The target is levodione reductase from leotiomyceta, possibly a single domain of it.

Target sequence: MAAPVVPGNRLLNKVAIITGASSGLGRAIAVRYAAEGAKVVCADLTPSARPKASGETEVETHKLIQQNGSEAEFVKADVGDAGEMEALVEKTVRLFGRVDV

Starting binder sequence: SSSSYNEILVVHPYERDGEEYFALFLFFREDGGSIRPLGAKLVPADELPLDAWDNPDDFISPDDVPEEFPIYRNLLRIFRRF

Structure prediction before any mutation:
Amino acid sequence: MAAPVVPGNRLLNKVAIITGASSGLGRAIAVRYAAEGAKVVCADLTPSARPKASGETEVETHKLIQQNGSEAEFVKADVGDAGEMEALVEKTVRLFGRVDV
Amino acid sequence: SSSSYNEILVVHPYERDGEEYFALFLFFREDGGSIRPLGAKLVPADELPLDAWDNPDDFISPDDVPEEFPIYRNLLRIFRRF
């Protein structure tokens, strides 16, 4: 029985910043956006996922995305800090933007 | 060719009173690298916003976003600097 969902191209070349990306809804949408072709910045205070009840640690979100063949980077950012959020947007441009000549 | 990363979407998952939402902020990257805000909106988390970039007119002025969401205020301050 074939298991995996085939990645799509719905978001090809789109750029997204996901806050809270290391766990919960943020992790889920980051993985789904990347599976649809988006370039994703995973923003959180830590890249670490929560340990599972079995004592296993989940792969960091950006690394999971990279393992699936998509583009992701982790950027530490406190969403309660406007300066850090400004820096996050600017860094996203540097990571995934294109310089026009 | 696909050389245009012109829009950047910020997705902020948010929980209030047991309900989950995505706060969405859309920015436009101009040719010189400047960032210009396009708008904001709040959607329930049971909607996966895969079409957010397709309908920029659905985003509203940041001034119309409810002030009761302090995280919006911080993102709005960045939004308004551009």

All structures and binding outcomes here are computational predictions, with no experiment behind them.

We begin with Ser3Asp + Ile71Asp on the starting binder, our first baseline. Ser3, in a loop, has no stable contact, and Ile71, in the helix, only grazes target Val79. For binding to the target, the pair is predicted to be neutral, so the baseline stays. Neither aspartate settles against the target, suggesting that both positions can take a charge in this design.

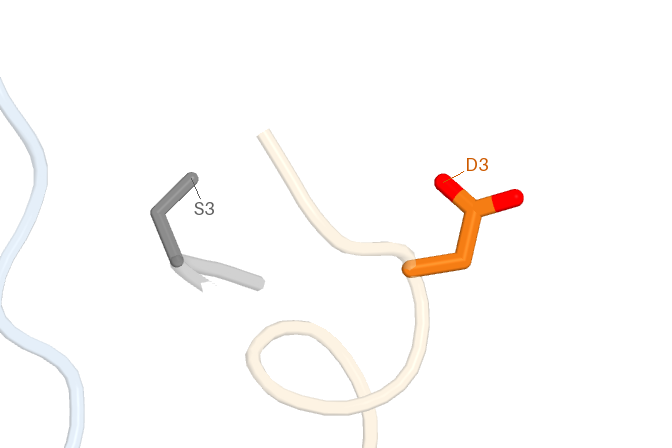
Ser3Asp, with the old binder overlaid on the new pose and no target residue near enough to draw; close-ups show old side chains in gray, new ones in orange and target residues in blue. Each close-up shows one of several predicted models, with close polar atoms joined by dashes; a bond that most other predictions lack is treated as absent in the text.

Next comes Leu48Ala + Ile78Thr. The binder's loop residue Leu48 rests on target Ile29 and Arg32, and its helical Ile78 on target Ala82, Met85 and Glu86. With these mutations, the binder likely ranks alongside the baseline, which we keep. Ala48 just brushes its former partners, and Thr78 only Glu86. The contacts do not explain why losing this packing costs so little.

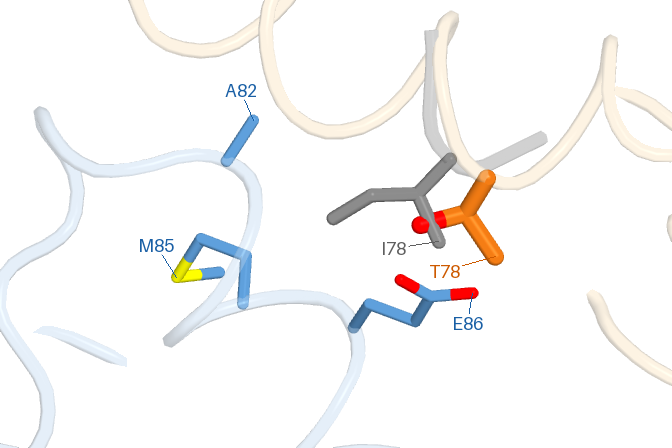
Ile78Thr, with target Ala82, Met85 and Glu86.

Now take Ile8Val + Val11Tyr + Pro49Leu + Leu50Tyr. In the binder's first strand, Ile8 touches target Val15 and Ile17, while Val11 pairs with the target's backbone and packs against its Ile18, Ile29 and Tyr33. Loop residues Pro49 and Leu50 both meet target Tyr33, with Pro49 also on Ile29 and Leu50 on Arg10 and Leu11. Should these mutations be made, predicted recognition of the target deteriorates sharply, and the baseline stands. Tyr11 keeps the pairing and hydrogen-bonds to target Tyr33, but positions 11 and 49 both lose Ile29. Val8 loses target Val15, and Tyr50 lies on target Arg10 and Glu36. Larger side chains may disrupt the nonpolar fit, though no single mutation can be blamed.

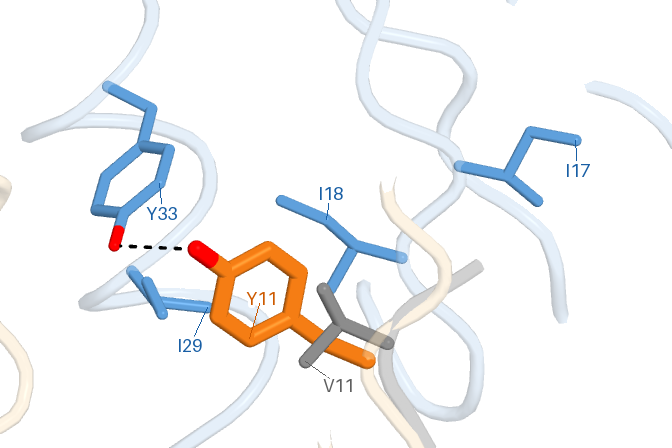
Val11Tyr, with target Ile17, Ile18, Ile29 and Tyr33.

Ile8Ala + Leu48Lys changes the residue lying on target Val15 and Ile17 and the one on target Ile29 and Arg32. For modelled binding, this is detrimental, and we drop it. Ala8 reaches only Val15, and Lys48 finds no lasting partner. Since alanine at 48 was tolerated earlier, the likelier causes are the lost cover on Ile17 or a positive charge placed near Arg32.

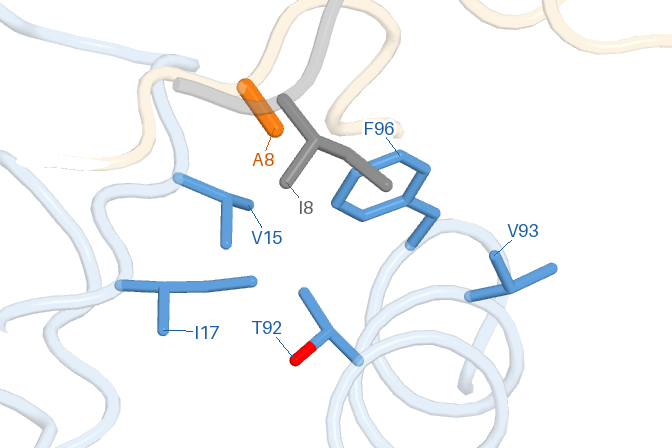
Ile8Ala, with target Val15, Ile17, Thr92, Val93 and Phe96.

The next step is Phe22Tyr + Leu50Glu. Phe22, in the binder's second strand, lies on target Ile29, and Leu50 on target Arg10, Leu11 and Tyr33. The resulting binder likely ranks level with the baseline, which is unchanged. Tyr22 keeps Ile29 and adds target Leu25. Glu50 forms a salt bridge with target Arg32 but sits near the like-charged Glu36, so attraction and repulsion may cancel.

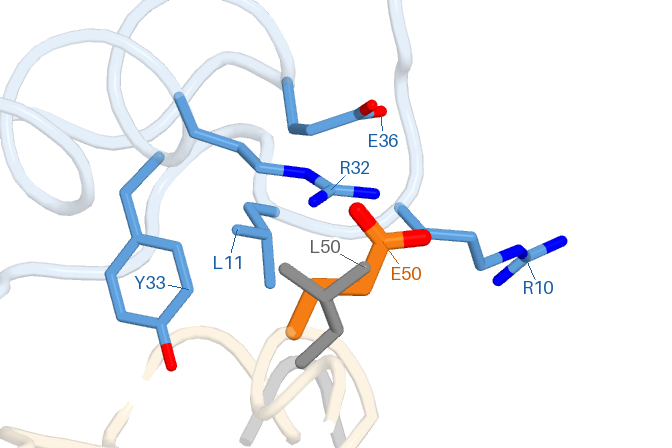
Leu50Glu, with target Arg10, Leu11, Arg32, Tyr33 and Glu36.

In Tyr5Phe + Asn74Arg, the old loop tyrosine packs against target Val15, Phe96 and Gly97, and the old helical asparagine hydrogen-bonds to the backbone of target Gly80. With both made, recognition is expected to improve, and this becomes the baseline. Phe5 keeps the same partners, while Arg74 only skims target Val79 and Gly80. Elsewhere, binder His12 and Phe27 pick up target Val79 and Val89, respectively. Shedding a hydroxyl may suit the nonpolar patch at position 5, but neither mutation is tested alone.

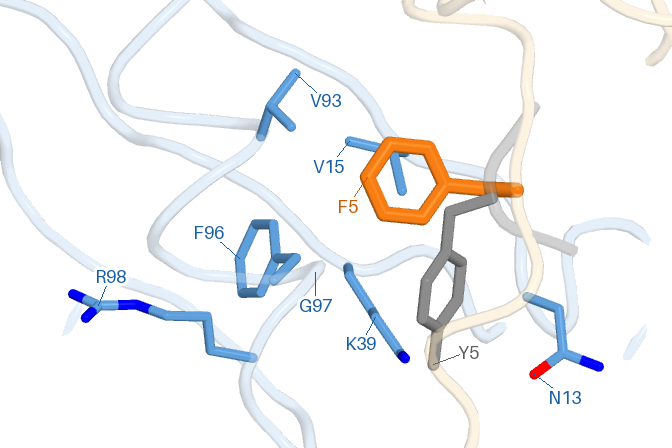
Tyr5Phe, with target Asn13, Val15, Lys39, Val93, Phe96, Gly97 and Arg98.

Then comes Ser3Gly + Asp46Ser + Leu48Ala + Phe82Leu. Binder Ser3 and Asp46 have no stable contacts, Leu48 now rests on target Ile29 and Tyr33, and the terminal Phe82 on target Glu86 and Val89. The set is predicted to be detrimental to binding and is discarded. Gly3 and Ser46 stay free, Ala48 only grazes target Ile29 and Arg32, and Leu82 loses its hold. Given the earlier tolerance of Ala48, the missing ring at 82 is a reasonable suspect.

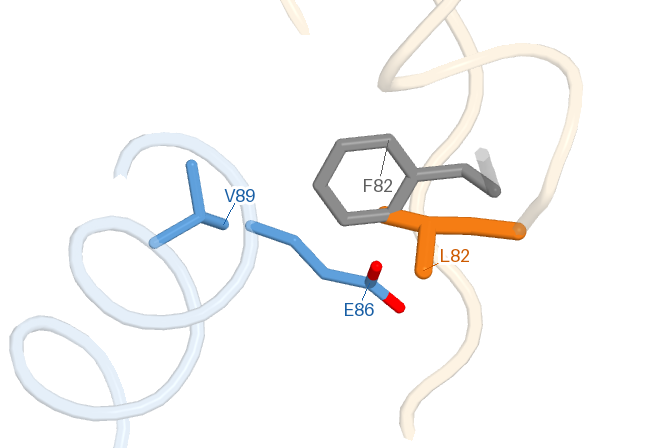
Phe82Leu, with target Glu86 and Val89.

Consider Val11Tyr + Glu20Val + Arg29Asn + Ile78Tyr. Binder Val11 packs on target Ile18 and Tyr33, Glu20 on target Leu25, Arg29 on target Val93, and Ile78 on target Ala82 and Met85. With these mutations, the binder likely ranks far below the baseline, which stays. Val20 and Asn29 lose contact, and Tyr78 moves to target Glu86, Val89 and Glu90, hydrogen-bonding to the last. Tyr11 again hydrogen-bonds to target Tyr33. Its presence in another large loss suggests that a ring fits poorly here, though it never appears alone.

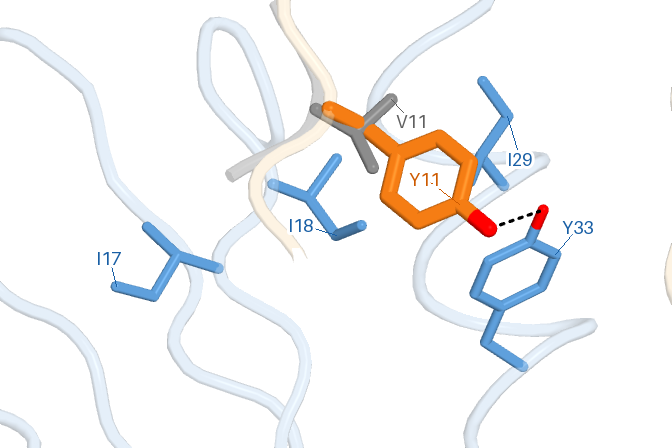
Val11Tyr, with target Ile17, Ile18, Ile29 and Tyr33.

We turn to Ser2Asp + Ser3Leu + Leu50Val + Arg81Met. Binder Ser2 brushes target Asn13 and Lys39, Ser3 is free, and Leu50 touches target Arg10, Leu11 and Tyr33. Binder Arg81 packs by target Ala82 and Gly83 and forms a salt bridge with Glu86. Should these be made, modelled recognition deteriorates, so we keep the baseline. Asp2 and Leu3 make no stable contact, and Val50 trades target Leu11 for Arg32 and Glu36. Uncharged Met81 hardly reaches target Glu86, and the lost salt bridge plausibly contributes.

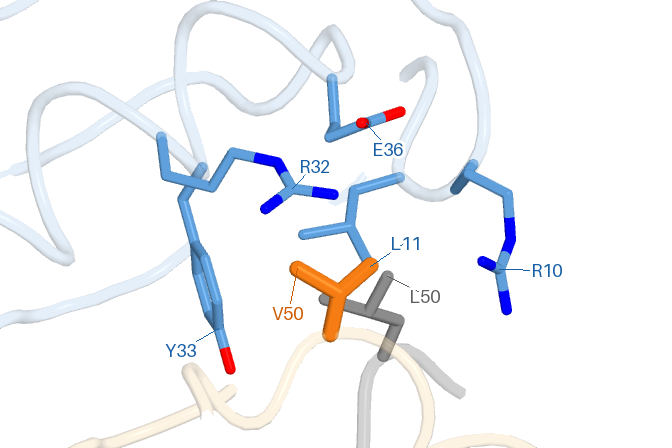
Leu50Val, with target Arg10, Leu11, Arg32, Tyr33 and Glu36.

Next is Pro37Gly + Leu48Ile + Trp53Phe + Arg81Lys. Pro37, in the binder's third strand, has no stable contact, Leu48 lies on target Ile29 and Tyr33, and Arg81 pairs with target Glu86. Binder Trp53, in a loop, covers target Leu11, Lys14, Val15, Ala16 and Tyr33 and hydrogen-bonds to the Val15 backbone. For predicted binding, the set is beneficial, and it becomes the baseline. Gly37 stays free, Ile48 adds target Arg32, Lys81 keeps the salt bridge, and Phe53 retains only target Leu11 and Lys14. Binder Ser4 gains a hydrogen bond to target Asp100, and binder Glu7 a salt bridge to Lys14. The smaller ring may let neighbours settle differently, but the credit belongs to the whole set.

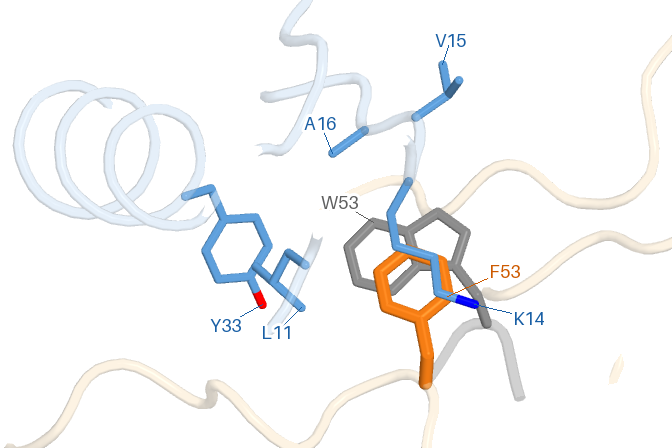
Trp53Phe, with target Leu11, Lys14, Val15, Ala16 and Tyr33.

Glu20Tyr + Phe79Met changes a strand residue lying on target Leu25 and a helix residue lying on target Val89. With this pair, the binder likely ranks above the baseline, and we carry it forward. Both new side chains keep those partners. An aromatic ring probably covers leucine better than a charged glutamate does, and flexible methionine may adapt well to the valine, though their effects cannot be separated.

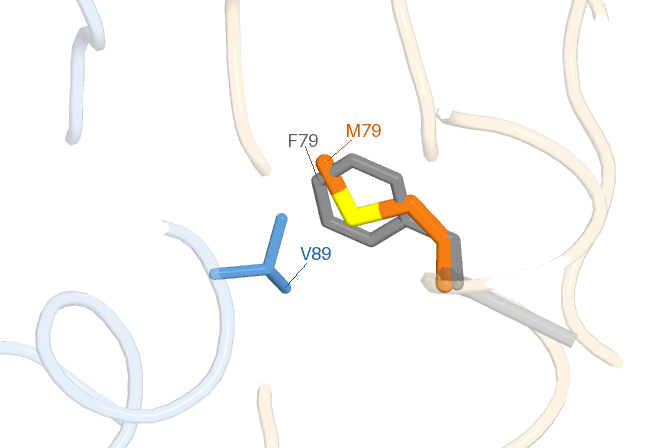
Phe79Met, with target Val89.

Leu75Gln + Ile78His alters the binder's helix, where both old residues pack against target Met85 and Ile78 also meets Glu86 and Val89. Should these be made, recognition is expected to deteriorate, and the baseline holds. Gln75 hydrogen-bonds to the backbone of target Val79, and His78 touches only target Ala82. Both leave Met85, suggesting that a new polar bond does not repay the lost nonpolar packing.

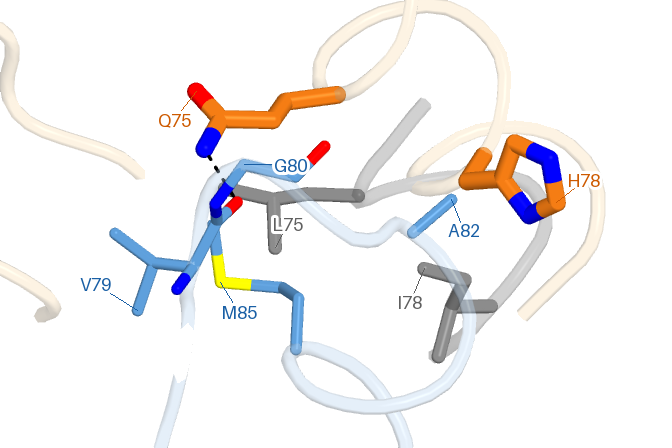
Ile78His and Leu75Gln, with the old binder overlaid on the new pose, beside target Val79, Gly80, Ala82 and Met85.

Now try Leu9Trp + Leu50Tyr. Binder Leu9 pairs with the backbone of target Val15 and Ile17 and packs on Lys14 and Ala16, while Leu50 currently touches target Arg10, Arg32, Tyr33 and Glu36. The pair is predicted to be detrimental to binding and is set aside. Trp9 adds target Leu11 and Tyr33, and Tyr50 reaches Leu11 and hydrogen-bonds to Arg32. However, binder Glu7 loses its salt bridge, and binder Val11 loses target Ile29. Large rings may gain contacts by displacing their neighbours.

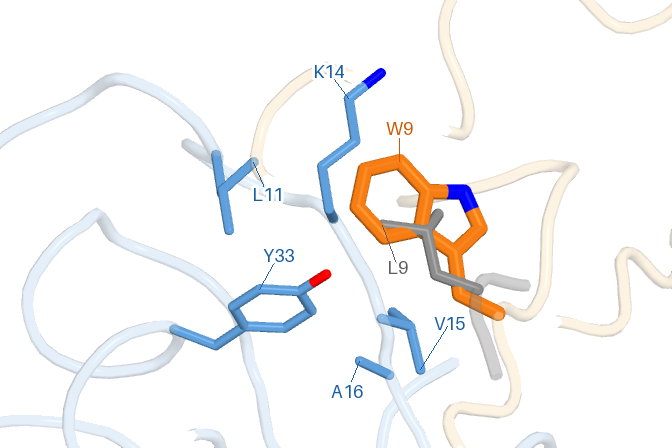
Leu9Trp, with target Leu11, Lys14, Val15, Ala16 and Tyr33.

Phe5Arg + Arg74Thr revisits two positions. Binder Phe5 now rests on target Val93, and Arg74 hydrogen-bonds to the backbone of target Val79 while packing on Ala82 and Met85. With these mutations, the binder likely ranks below the baseline, which we retain. Arg5 lands near the like-charged target Arg98, and Thr74 keeps only Ala82. Repulsion, shorter reach or both could explain the loss.

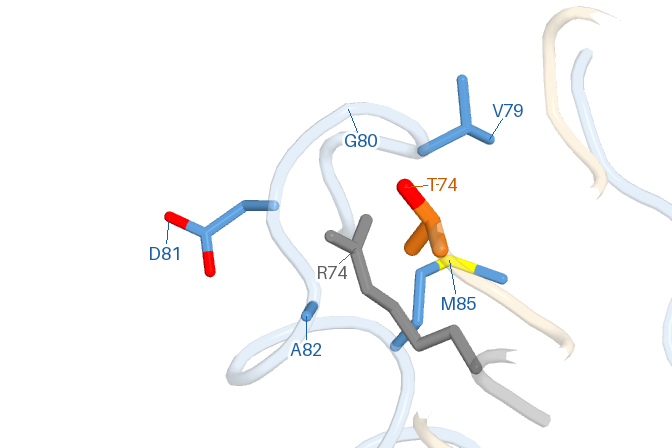
Arg74Thr, with target Val79, Gly80, Asp81, Ala82 and Met85.

Take Ser3Asn + Glu7Asp + Leu9Val + Pro49Asp. Binder Ser3 skims target Val93, Arg98 and Asp100, Glu7 forms a salt bridge with target Lys14, and Leu9 packs on Lys14 and Ala16. Binder Pro49 lies on target Ile29 and hydrogen-bonds through its backbone to Tyr33. Should these be made, predicted recognition deteriorates greatly, and the baseline stays. Asp7 preserves the salt bridge and Val9 the strand pairing, though Val9 packs only on Ala16. Asn3 and Asp49 have no stable contact. Replacing a rigid, nonpolar proline with a charge beside Ile29 is a plausible cause, but it is not isolated.

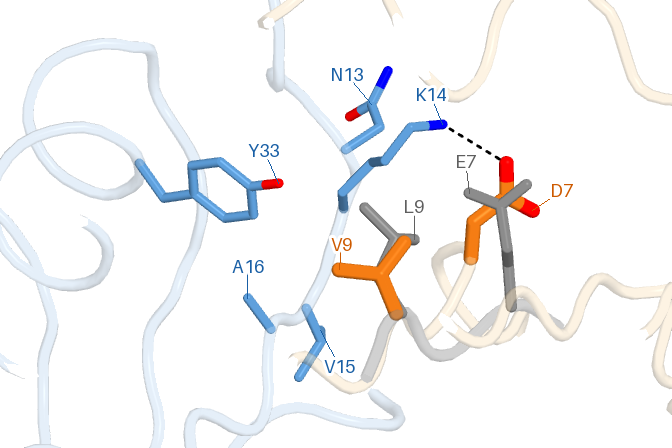
Leu9Val and Glu7Asp, with target Asn13, Lys14, Val15, Ala16 and Tyr33.

Then we try Ile78Leu + Phe82Leu. Binder Ile78 packs on target Met85, Glu86 and Val89, and Phe82 on target Val89, Glu90 and Val93. For modelled binding, the pair is strongly detrimental, and it is dropped. Leu78 loses Val89, while Leu82 keeps Val89 and gains Glu86 but loses Glu90 and Val93. Both remain hydrophobic, so shape and reach probably matter, in line with the earlier loss involving Phe82Leu.

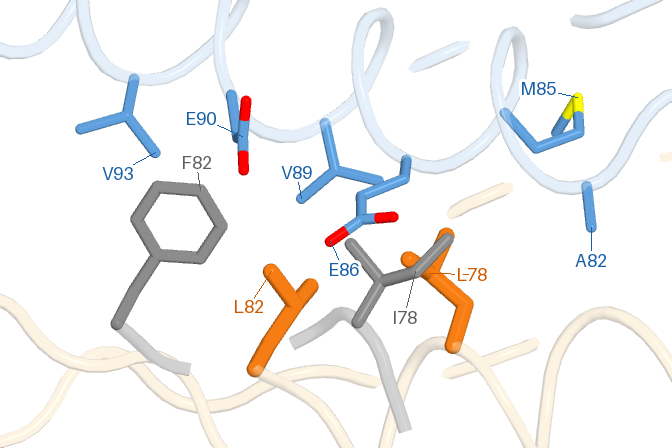
Ile78Leu and Phe82Leu, with target Ala82, Met85, Glu86, Val89, Glu90 and Val93.

The best design carries Tyr5Phe + Glu20Tyr + Pro37Gly + Leu48Ile + Trp53Phe + Asn74Arg + Phe79Met + Arg81Lys. It is predicted to bind far better than the starting design, with a confidently modelled interface.

Final binder sequence: SSSSFNEILVVHPYERDGEYYFALFLFFREDGGSIRGLGAKLVPADEIPLDAFDNPDDFISPDDVPEEFPIYRRLLRIMRKF

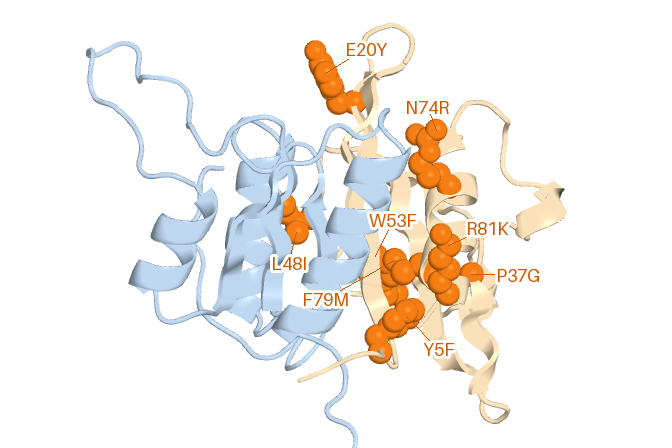
The whole final complex, with the target in pale blue, the binder in pale orange and side chains that differ from the start as orange spheres.

The predictions favor a binder whose first strand pairs with the backbone of target Val15, Ile17 and Thr19, using moderately sized aliphatic residues: Ile8, Leu9 and Val11. Over target Leu25, Ile29 and Tyr33, they favor nonpolar cover from aromatic residues at binder positions 20, 22 and 53, together with Ile48 and Pro49. Along target Met85, Val89 and Val93, the preferred binder surface is Leu75, Ile78, Met79 and the rings of Phe82 and Phe5, with the long Arg74 reaching the backbone of target Val79. Complementary charges suit the edges, with an acid at binder position 7 facing target Lys14 and a base at 81 facing target Glu86.

Because mutations always come in groups, the warnings are inferences too. The predictions argue against large rings at binder positions 9, 11 and 50, charges at 48 and 49, and a positive charge at 5 near target Arg98. They also disfavor shrinking Ile8 or Phe82, or giving up the packing on target Met85 for a hydrogen bond.